Designing a nanobody against a Legionella DUF4332 domain-containing protein

A helical surface that mixes glutamines and charged residues with hydrophobic side chains poses a double problem: a binder must cover the nonpolar atoms while leaving polar groups either paired or open to water. Here a nanobody faces such a surface on a DUF4332 domain-containing protein from Legionella.

Target sequence: MYKLSQLESIGVKFRELLQKAGIEDQEQLLAACSQRSGRQALAKETGINPKLILKWTQQADLARINGIGEEYAELLEFSGVDSVQTLAQFTPEKLFQTMLQVNEQANLVRAMPSMTKIESWIEQAQTLPSMLE

Starting nanobody: QVQLQESGGGLVQPGGSLRLSCAASGFISGLVYMSWVRQAPGEGREWVSSITLKSGTKYYDDSVKGRFTIARDNVKNTLYLLMDSLKSDDTAVYYCTTLIQLSGGRLLEEVWGQGTQVTVSS

The predicted pose of the binder on its target:
């Protein structure tokens, strides 16, 4: 599991608010925010927009997958992959083709990931427990 | 809305060649890519190759790289797959497929042709 600072979308001010609420890494963020009620409670305690907390929780969930990297994370998000559970439901060819459709329109990456890399991501997602609801 | 129709399959000996075609019709101006996907008896679907329609970038599965060539004729709206050095493992039904955006822009729907049989046997 990664420190909150490894999620580039969480700025220093927000990390400090989360740390004051007892959340210091992605594992703690996932544990606290896996369900809507936890996200709403954290939002109330910290004053942070619950939609932003959901986005960070989704990023923390996907960070459990090795090899995605920052390069492909945005492309996956735009392709509709917002959790490990969602990733696990794709077939490799469907994910590749969806990402290709998105990238041709949005130009998010210079080169598509290999089929081997996509297969690895999906296999990992299928072995990991579902956490985000 | 978009229709895809494959042709050019057949029976061929190992080491032989075939050219598959896929005619696209309907509202085709919004298509972003086209793909070949194959399915052998009792197996799942296996992606073979894709081409992007704007940039012309070609992608191949490692198992066919160097033997298969994907190409598109933008005037005829026809996708091709040139298959050389065919092996028995290439025996499958070959489908042409794409994604279309439904009205409203947020949903993607798969479009598949009927498939064309390629059989490689000694």
């Amino acid at each position: 599991m990664y420190k909150l600072s490894q999620l580039e979308s969480i700025g220093v001010k927000f990390r400090e608010l989360l740390q004051k609420a007892g959340i210091e890494d992605q594992e703690q963020l996932l544990a606290a925010c896996s369900q809507r009620s936890g996200r709403q409670a954290l939002a109330k305690e910290t004053g942070i927009n619950p939609k932003l907390i959901l986005k960070w929780t989704q990023q923390a969930d996907l960070a459990r997958i090795n090899g995605i990297g920052e390069e492909y994370a945005e492309l996956l998000e735009f392709s509709g992959v917002d959790s490990v559970q969602t990733l696990a439901q794709f077939t490799p060819e469907k994910l590749f083709q969806t990402m290709l459709q998105v990238n041709e329109q949005a130009n998010l990456v210079r080169a598509m990931p290999s089929m081997t890399k996509i297969e690895s991501w999906i296999e990992q997602a299928q072995t990991l427990p579902s956490m985000l609801e | 809305q978009v229709q895809l129709q494959e042709s050019g399959g057949g029976l061929v000996q190992p080491g032989g060649s075939l050219r598959l075609s896929c005619a696209a019709s309907g509202f085709i101006s919004g298509l972003v890519y086209m793909s070949w996907v194959r399915q052998a008896p009792g197996e799942g679907r296996e992606w073979v190759s894709s081409i992007t329609l704007k940039s012309g970038t070609k992608y191949y599965d490692d198992s066919v790289k160097g033997r298969f060539t994907i190409a598109r004729d933008n005037v005829k709206n026809t996708l091709y797959l040139l298959m050389d050095s065919l092996k028995s493992d290439d025996t499958a039904v070959y489908y042409c497929t794409t994604l279309i955006q439904l009205s409203g822009g947020r949903l993607l729907e798969e479009v598949w042709g009927q498939g064309t049989q390629v059989t490689v046997s000694s």

All structures and effects on binding here are computational predictions, not measurements. Residues are numbered sequentially along each chain, without an antibody numbering scheme.

At the start, the binder's CDR1 lies against target Gln97, Leu100, Gln101 and Glu104, while CDR3 reaches target Lys94, Gln101 and Gln105. Binder Trp47 and Tyr59 cover a hydrophobic patch around target Phe96. Every edit is made on the binder.

1. Engineered into the starting design, Leu99→Val in CDR3 is predicted to loosen binding greatly. Leu99 rests against target Gln101, whereas the valine variant has no reliable placement on the target. Valine is shorter and branches nearer the backbone, so it may fit poorly among these neighbors. The starting design remains the running best.

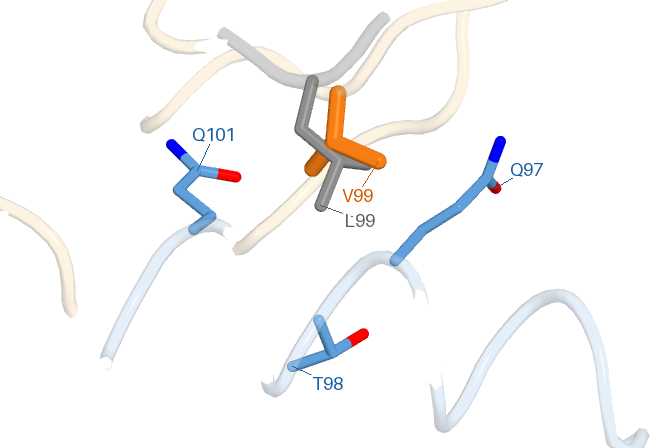
Leu99→Val, with the old side chain in gray, the new one in orange, and target Gln97, Thr98 and Gln101 in blue. In every panel, a dashed line is a polar contact in that particular model; the text goes by what most predictions agree on, which may be fewer bonds.

2. With Val32→Leu in CDR1, the binder is expected to bind much more tightly. Valine touches target Gln101 and Glu104; leucine keeps both and reaches Gln105. Elsewhere, binder Tyr33 gains a hydrogen bond to target Gln97, while binder Thr52 loses contact with target Leu100. Glutamine and glutamate have nonpolar stems beneath their polar tips, and leucine probably covers these better. This variant becomes the running best.

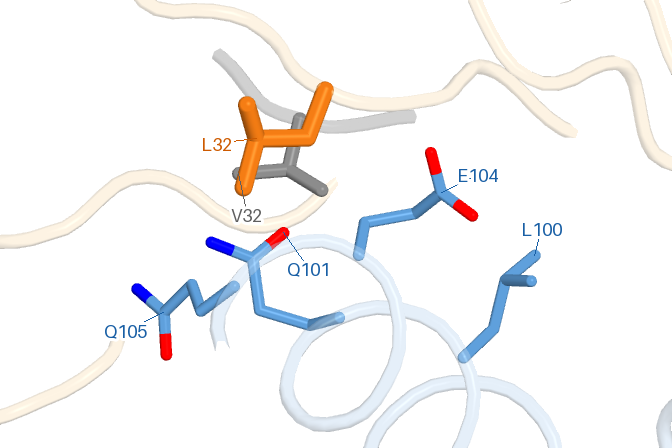
Val32→Leu beside target Leu100, Gln101, Glu104 and Gln105.

3. The Leu99→Val variant, now carrying Leu32, falls far below the running best in predicted binding. Leu99 again starts against target Gln101, and shortening it again leaves the complex uncertain. The longer side chain at binder position 32 evidently does not compensate, and the edit is dropped.

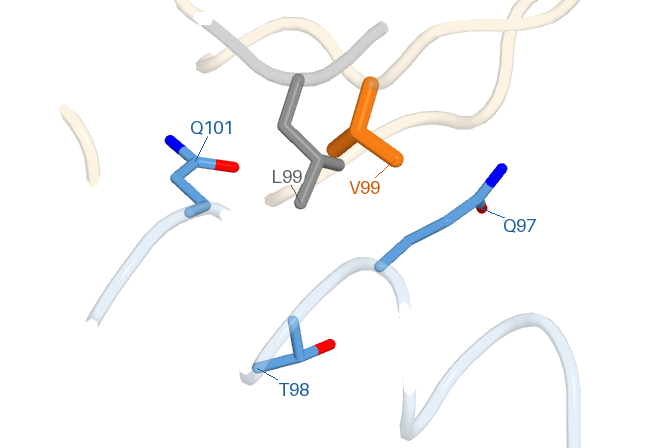
Leu99→Val near target Gln97, Thr98 and Gln101.

4. Relative to the running best, Glu110→Asp in CDR3 seems to leave modelled complex formation about the same. In the running best, Glu110 only grazes target Lys94, whereas the shorter aspartate forms a salt bridge with it. Pairing charges costs both some hydration, which may cancel the benefit. Glu110 stays.

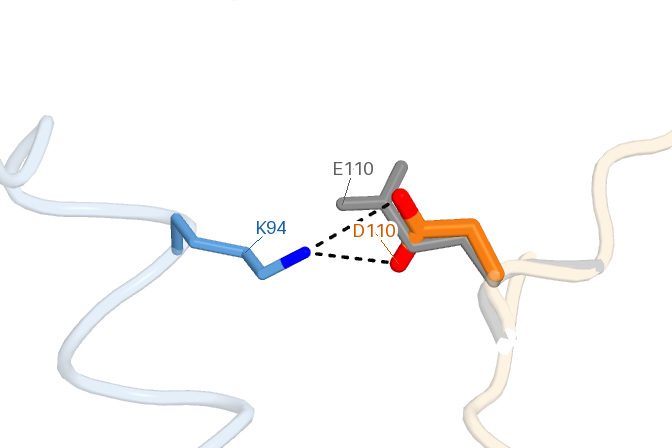
Glu110→Asp beside target Lys94.

5. As a result of Leu32→Asn, predicted affinity decreases. Asparagine still lies against target Gln101 and Glu104 and adds a hydrogen bond to Gln101, but it loses Gln105. The two side chains are similar in size, suggesting that nonpolar coverage is worth more here than the added bond. Leu32 is retained.

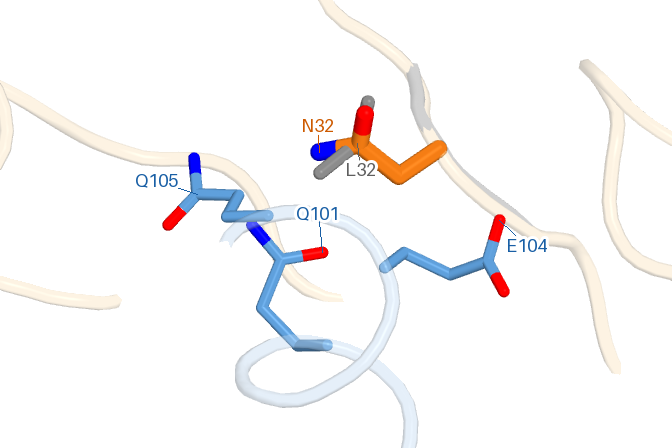
Leu32→Asn facing target Gln101, Glu104 and Gln105.

6. Combining Leu32→Asn, Leu99→Val and Arg106→Asn sharply weakens computed affinity. Both leucines contact target Gln101, while Arg106 in CDR3 has no consistent partner in this design. No dependable arrangement emerges for the variant. Each leucine edit is unfavorable alone, so they may suffice to explain the loss, and the effect of Asn106 is unknown. None is kept.

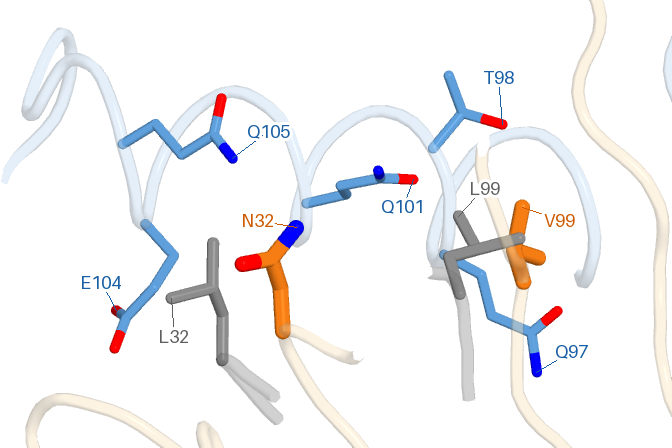
Leu32→Asn and Leu99→Val with target Gln97, Thr98, Gln101, Glu104 and Gln105.

7. Introduced together into the running best, Tyr33→Val, Ser35→Lys and Thr52→Ser are predicted to loosen binding severely. In CDR1, Tyr33 and Ser35 hydrogen-bond to target Gln97, and the tyrosine also covers Leu100 and Gln101. Thr52 in CDR2 meets target Glu104. The variant cannot be placed with confidence. A long, charged lysine may crowd the space serine occupies, but the edits are not separated, and all are discarded.

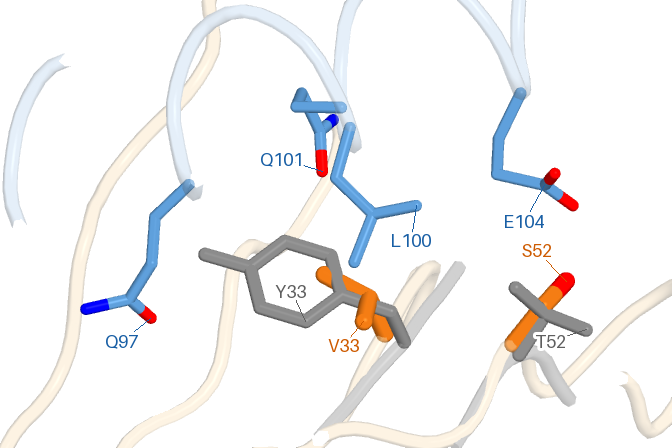
Tyr33→Val and Thr52→Ser, overlaid on the earlier design's pose, with target Gln97, Leu100, Gln101 and Glu104.

8. With Leu99→Phe, the binder is expected to bind far less tightly. Leucine fits against target Gln101, but the phenylalanine variant yields no trustworthy complex. A rigid ring may be too bulky here. Among these neighbors, both a smaller and a larger side chain fare poorly, which suggests that shape matters beyond hydrophobicity. Leu99 stays.

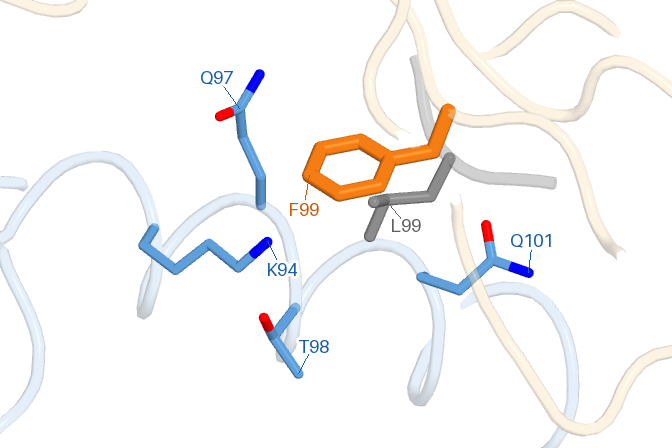
Leu99→Phe near target Lys94, Gln97, Thr98 and Gln101.

9. The variant carrying Tyr33→Val, Leu99→Val and Glu110→Asp outperforms the running best in predicted binding. Val33 still touches target Gln97 and Leu100 but gives up the tyrosine's hydrogen bond and its contact with target Gln101. Val99 meets target Gln97 as well as Gln101, and Asp110 rests against target Lys94. Backbone hydrogen bonds appear from binder Leu32 to target Gln101 and from binder Lys54 to target Glu104, and binder Ser35 settles against target Gln97. Meanwhile, binder Trp47 leaves target Glu93, and binder Gln101 loses its hydrogen bond to target Gln105. Val99 fares badly in every variant that retains Tyr33, so removing the ring may let the loops sit closer to the helix, where valine can reach. That is an inference, and the gain belongs to the combination. All three edits enter the running best.

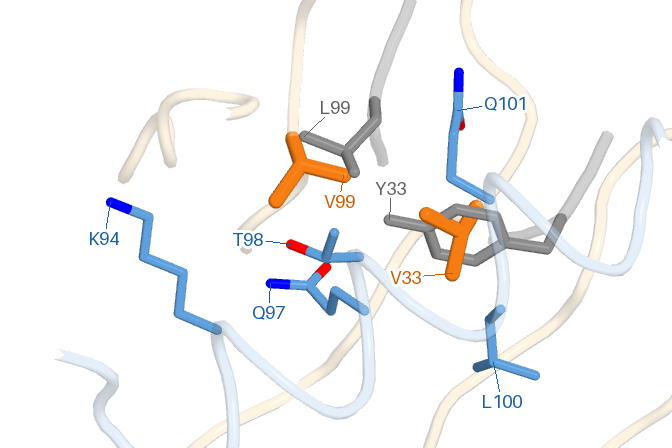
Tyr33→Val and Leu99→Val with target Lys94, Gln97, Thr98, Leu100 and Gln101.

10. Relative to the new running best, Glu109→Tyr in CDR3 seems to disfavor modelled complex formation. Either residue only brushes target Lys94, so the cause may be indirect. Binder Gln101 gains a hydrogen bond to target Gln101, and binder Leu108 picks up target Phe90 and Lys94. However, binder Leu32 and Thr97 lose their hydrogen bonds to target Gln101 and Gln97, respectively, and binder Arg106 loses a salt bridge with target Asp82. Glu109 is retained.

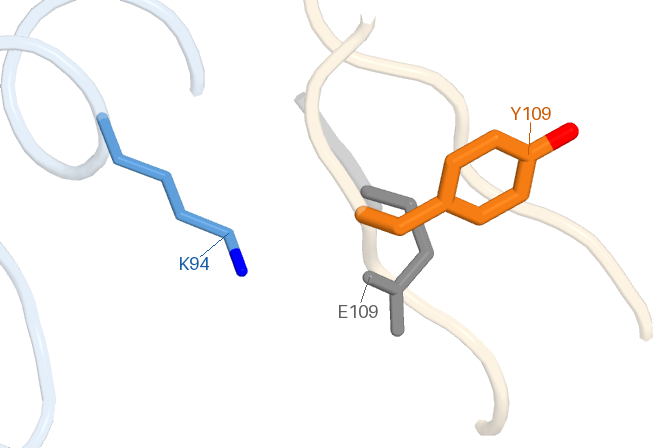
Glu109→Tyr beside target Lys94.

11. As a result of Leu31→Gln in CDR1 and Thr97→Ser and Val99→Ala in CDR3, predicted affinity drops steeply. Gln31 loses leucine's faint contact with target Gln101, while Ser97 preserves the hydrogen bond to target Gln97. Ala99 no longer reaches that glutamine and scarcely meets target Gln101. The binder shifts, regaining some earlier contacts but losing the Leu32 backbone bond and the packing of its Val33 and Val37 on target Gln97 and Glu93. Alanine may leave a central gap, although it is not tested alone. The running best stands.

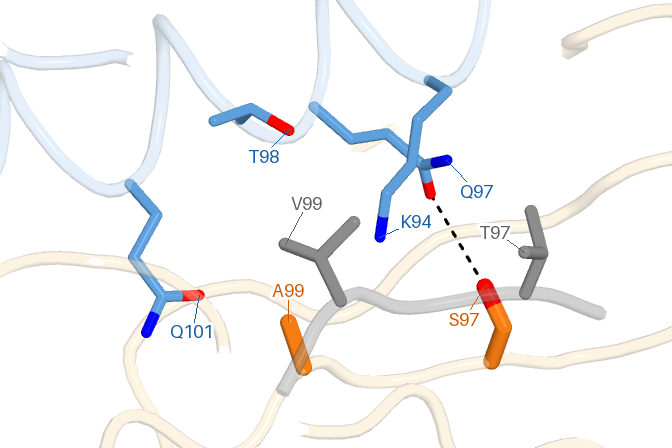
Val99→Ala and Thr97→Ser with target Lys94, Gln97, Thr98 and Gln101.

12. Leu31→Ile leaves computed affinity essentially as it is. Both isomers only skim target Gln101, so moving the branch point probably changes little of the buried surface. Leu31 stays.

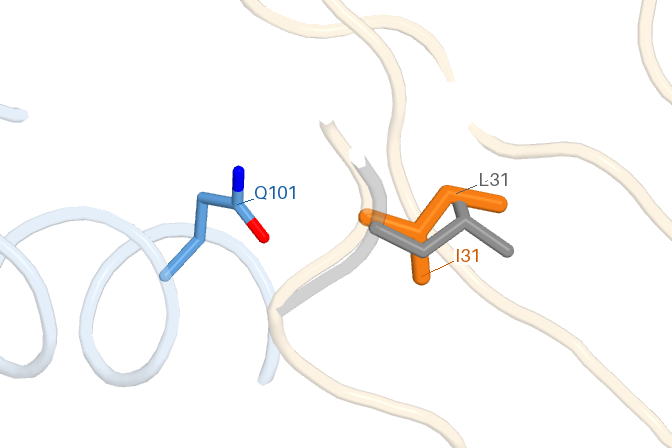
Leu31→Ile near target Gln101.

13. Built into the running best, Ser35→Asp, Ser50→Ala and Ser55→Asn are predicted to loosen binding greatly. Ser35 hydrogen-bonds to target Gln97. In CDR2, Ser50 lightly touches target Phe96 and Leu100, and Ser55 bonds to target Glu104 through backbone and side chain. The variant's position on the target is unresolved. Burying a charge at position 35 or disturbing the bonds at 55 could be responsible. None of the edits is kept.

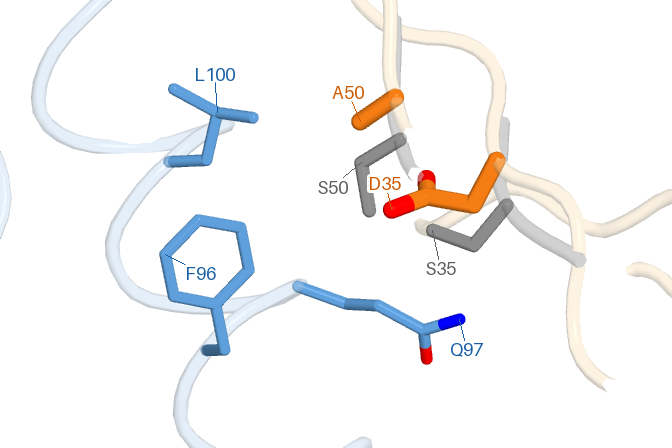
Ser35→Asp and Ser50→Ala with target Phe96, Gln97 and Leu100.

14. With Leu32→Tyr, Ser50→Arg and Gly56→Asp, the binder is expected to bind much less tightly. Leu32 spans target Gln101, Glu104 and Gln105, Ser50 borders the hydrophobic patch, and Gly56 in CDR2 just reaches target Glu104. No convincing complex forms, so the new contacts are unknown. Every edit adds bulk, arginine brings charge toward nonpolar surface, and aspartate may repel Glu104. Any of these could contribute, and all are dropped.

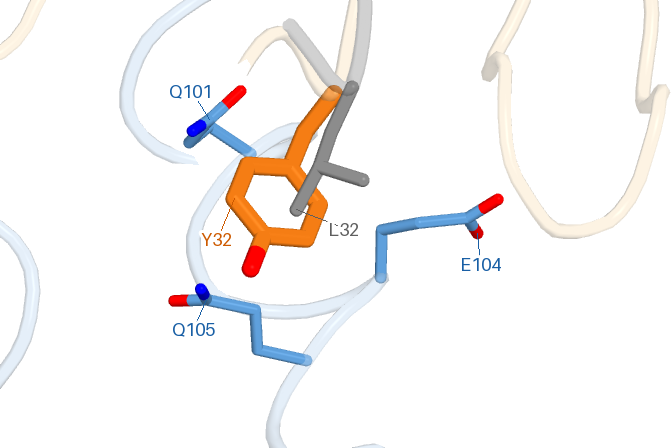
Leu32→Tyr, overlaid on the earlier design's pose, with target Gln101, Glu104 and Gln105.

15. The Leu108→Ser variant greatly underperforms the running best in predicted binding. This CDR3 leucine covers target Thr98 and Gln101, whereas serine offers only a hydrogen bond to Thr98. The Leu32 backbone bond also disappears, as do the links from binder Val33 and Thr97 to target Gln97. Hydrophobic bulk here appears to brace the wider interface. Leu108 is retained.

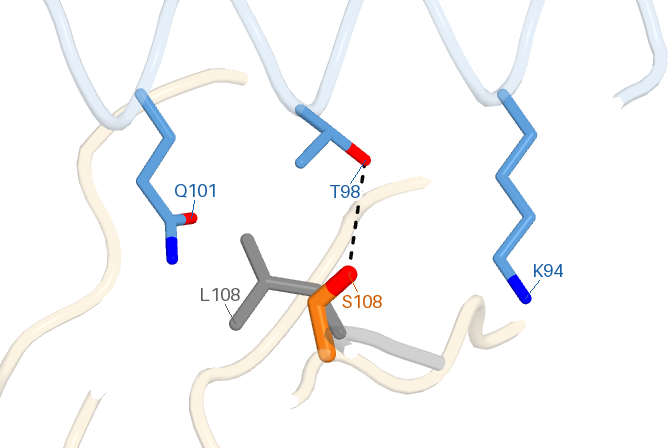
Leu108→Ser beside target Lys94, Thr98 and Gln101.

16. Relative to the running best, Gly105→Thr, Arg106→Asn and Leu108→Phe in CDR3 seem to leave modelled complex formation about unchanged. Binder position 105 has no lasting contact either way. Arg106 engages target Asp82 and the Gly80 backbone, whereas Asn106 bonds to the target's Glu77 backbone and leans on Phe78. Phe108 keeps target Thr98, trades Gln101 for Val102 and adds a backbone hydrogen bond to Lys94. Binder Leu107 loses target Gly80 and Phe90. Gains and losses plausibly balance, and the edits are not carried forward.

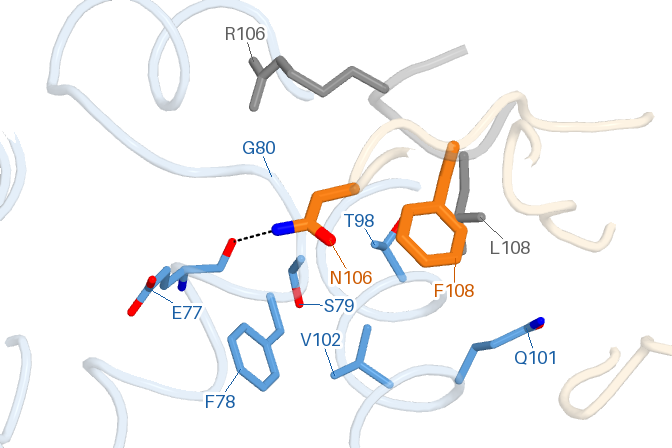
Leu108→Phe and Arg106→Asn with target Glu77, Phe78, Gly80, Thr98, Gln101 and Val102.

The best design overall is variant 9, which carries Val32→Leu, Tyr33→Val, Leu99→Val and Glu110→Asp. Its interface is modelled with confidence, and its predicted binding is far better than that of the start.

Final sequence: QVQLQESGGGLVQPGGSLRLSCAASGFISGLLVMSWVRQAPGEGREWVSSITLKSGTKYYDDSVKGRFTIARDNVKNTLYLLMDSLKSDDTAVYYCTTVIQLSGGRLLEDVWGQGTQVTVSS

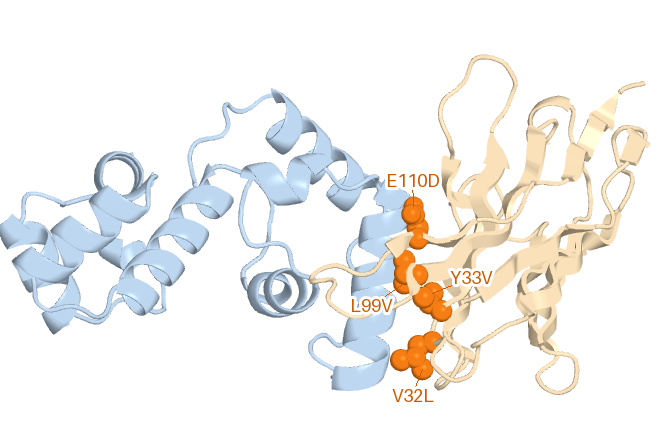
The final complex, with the target in pale blue, the binder in pale orange, and side chains that differ from the start as orange spheres.

The predictions favor closely fitted aliphatic side chains along the target helix from Gln97 to Gln105: leucine at binder position 32, and valines at 33 and 99, adopted together with Asp110 beside target Lys94. Position 108 appears to need hydrophobic bulk, supplied by leucine or, with accompanying edits, phenylalanine. Small hydroxyl residues at binder positions 35, 97 and 55 bond to target Gln97 and Glu104. Binder Trp47 and Tyr59 cover the patch around target Phe96, although neither is varied.

The predictions disfavor trading nonpolar coverage for a hydrogen bond at 32 or 108, placing tyrosine at 109, and putting valine or phenylalanine at 99 while Tyr33 remains. Charged residues at 35 and 50 also look risky, though that evidence comes only from combined edits.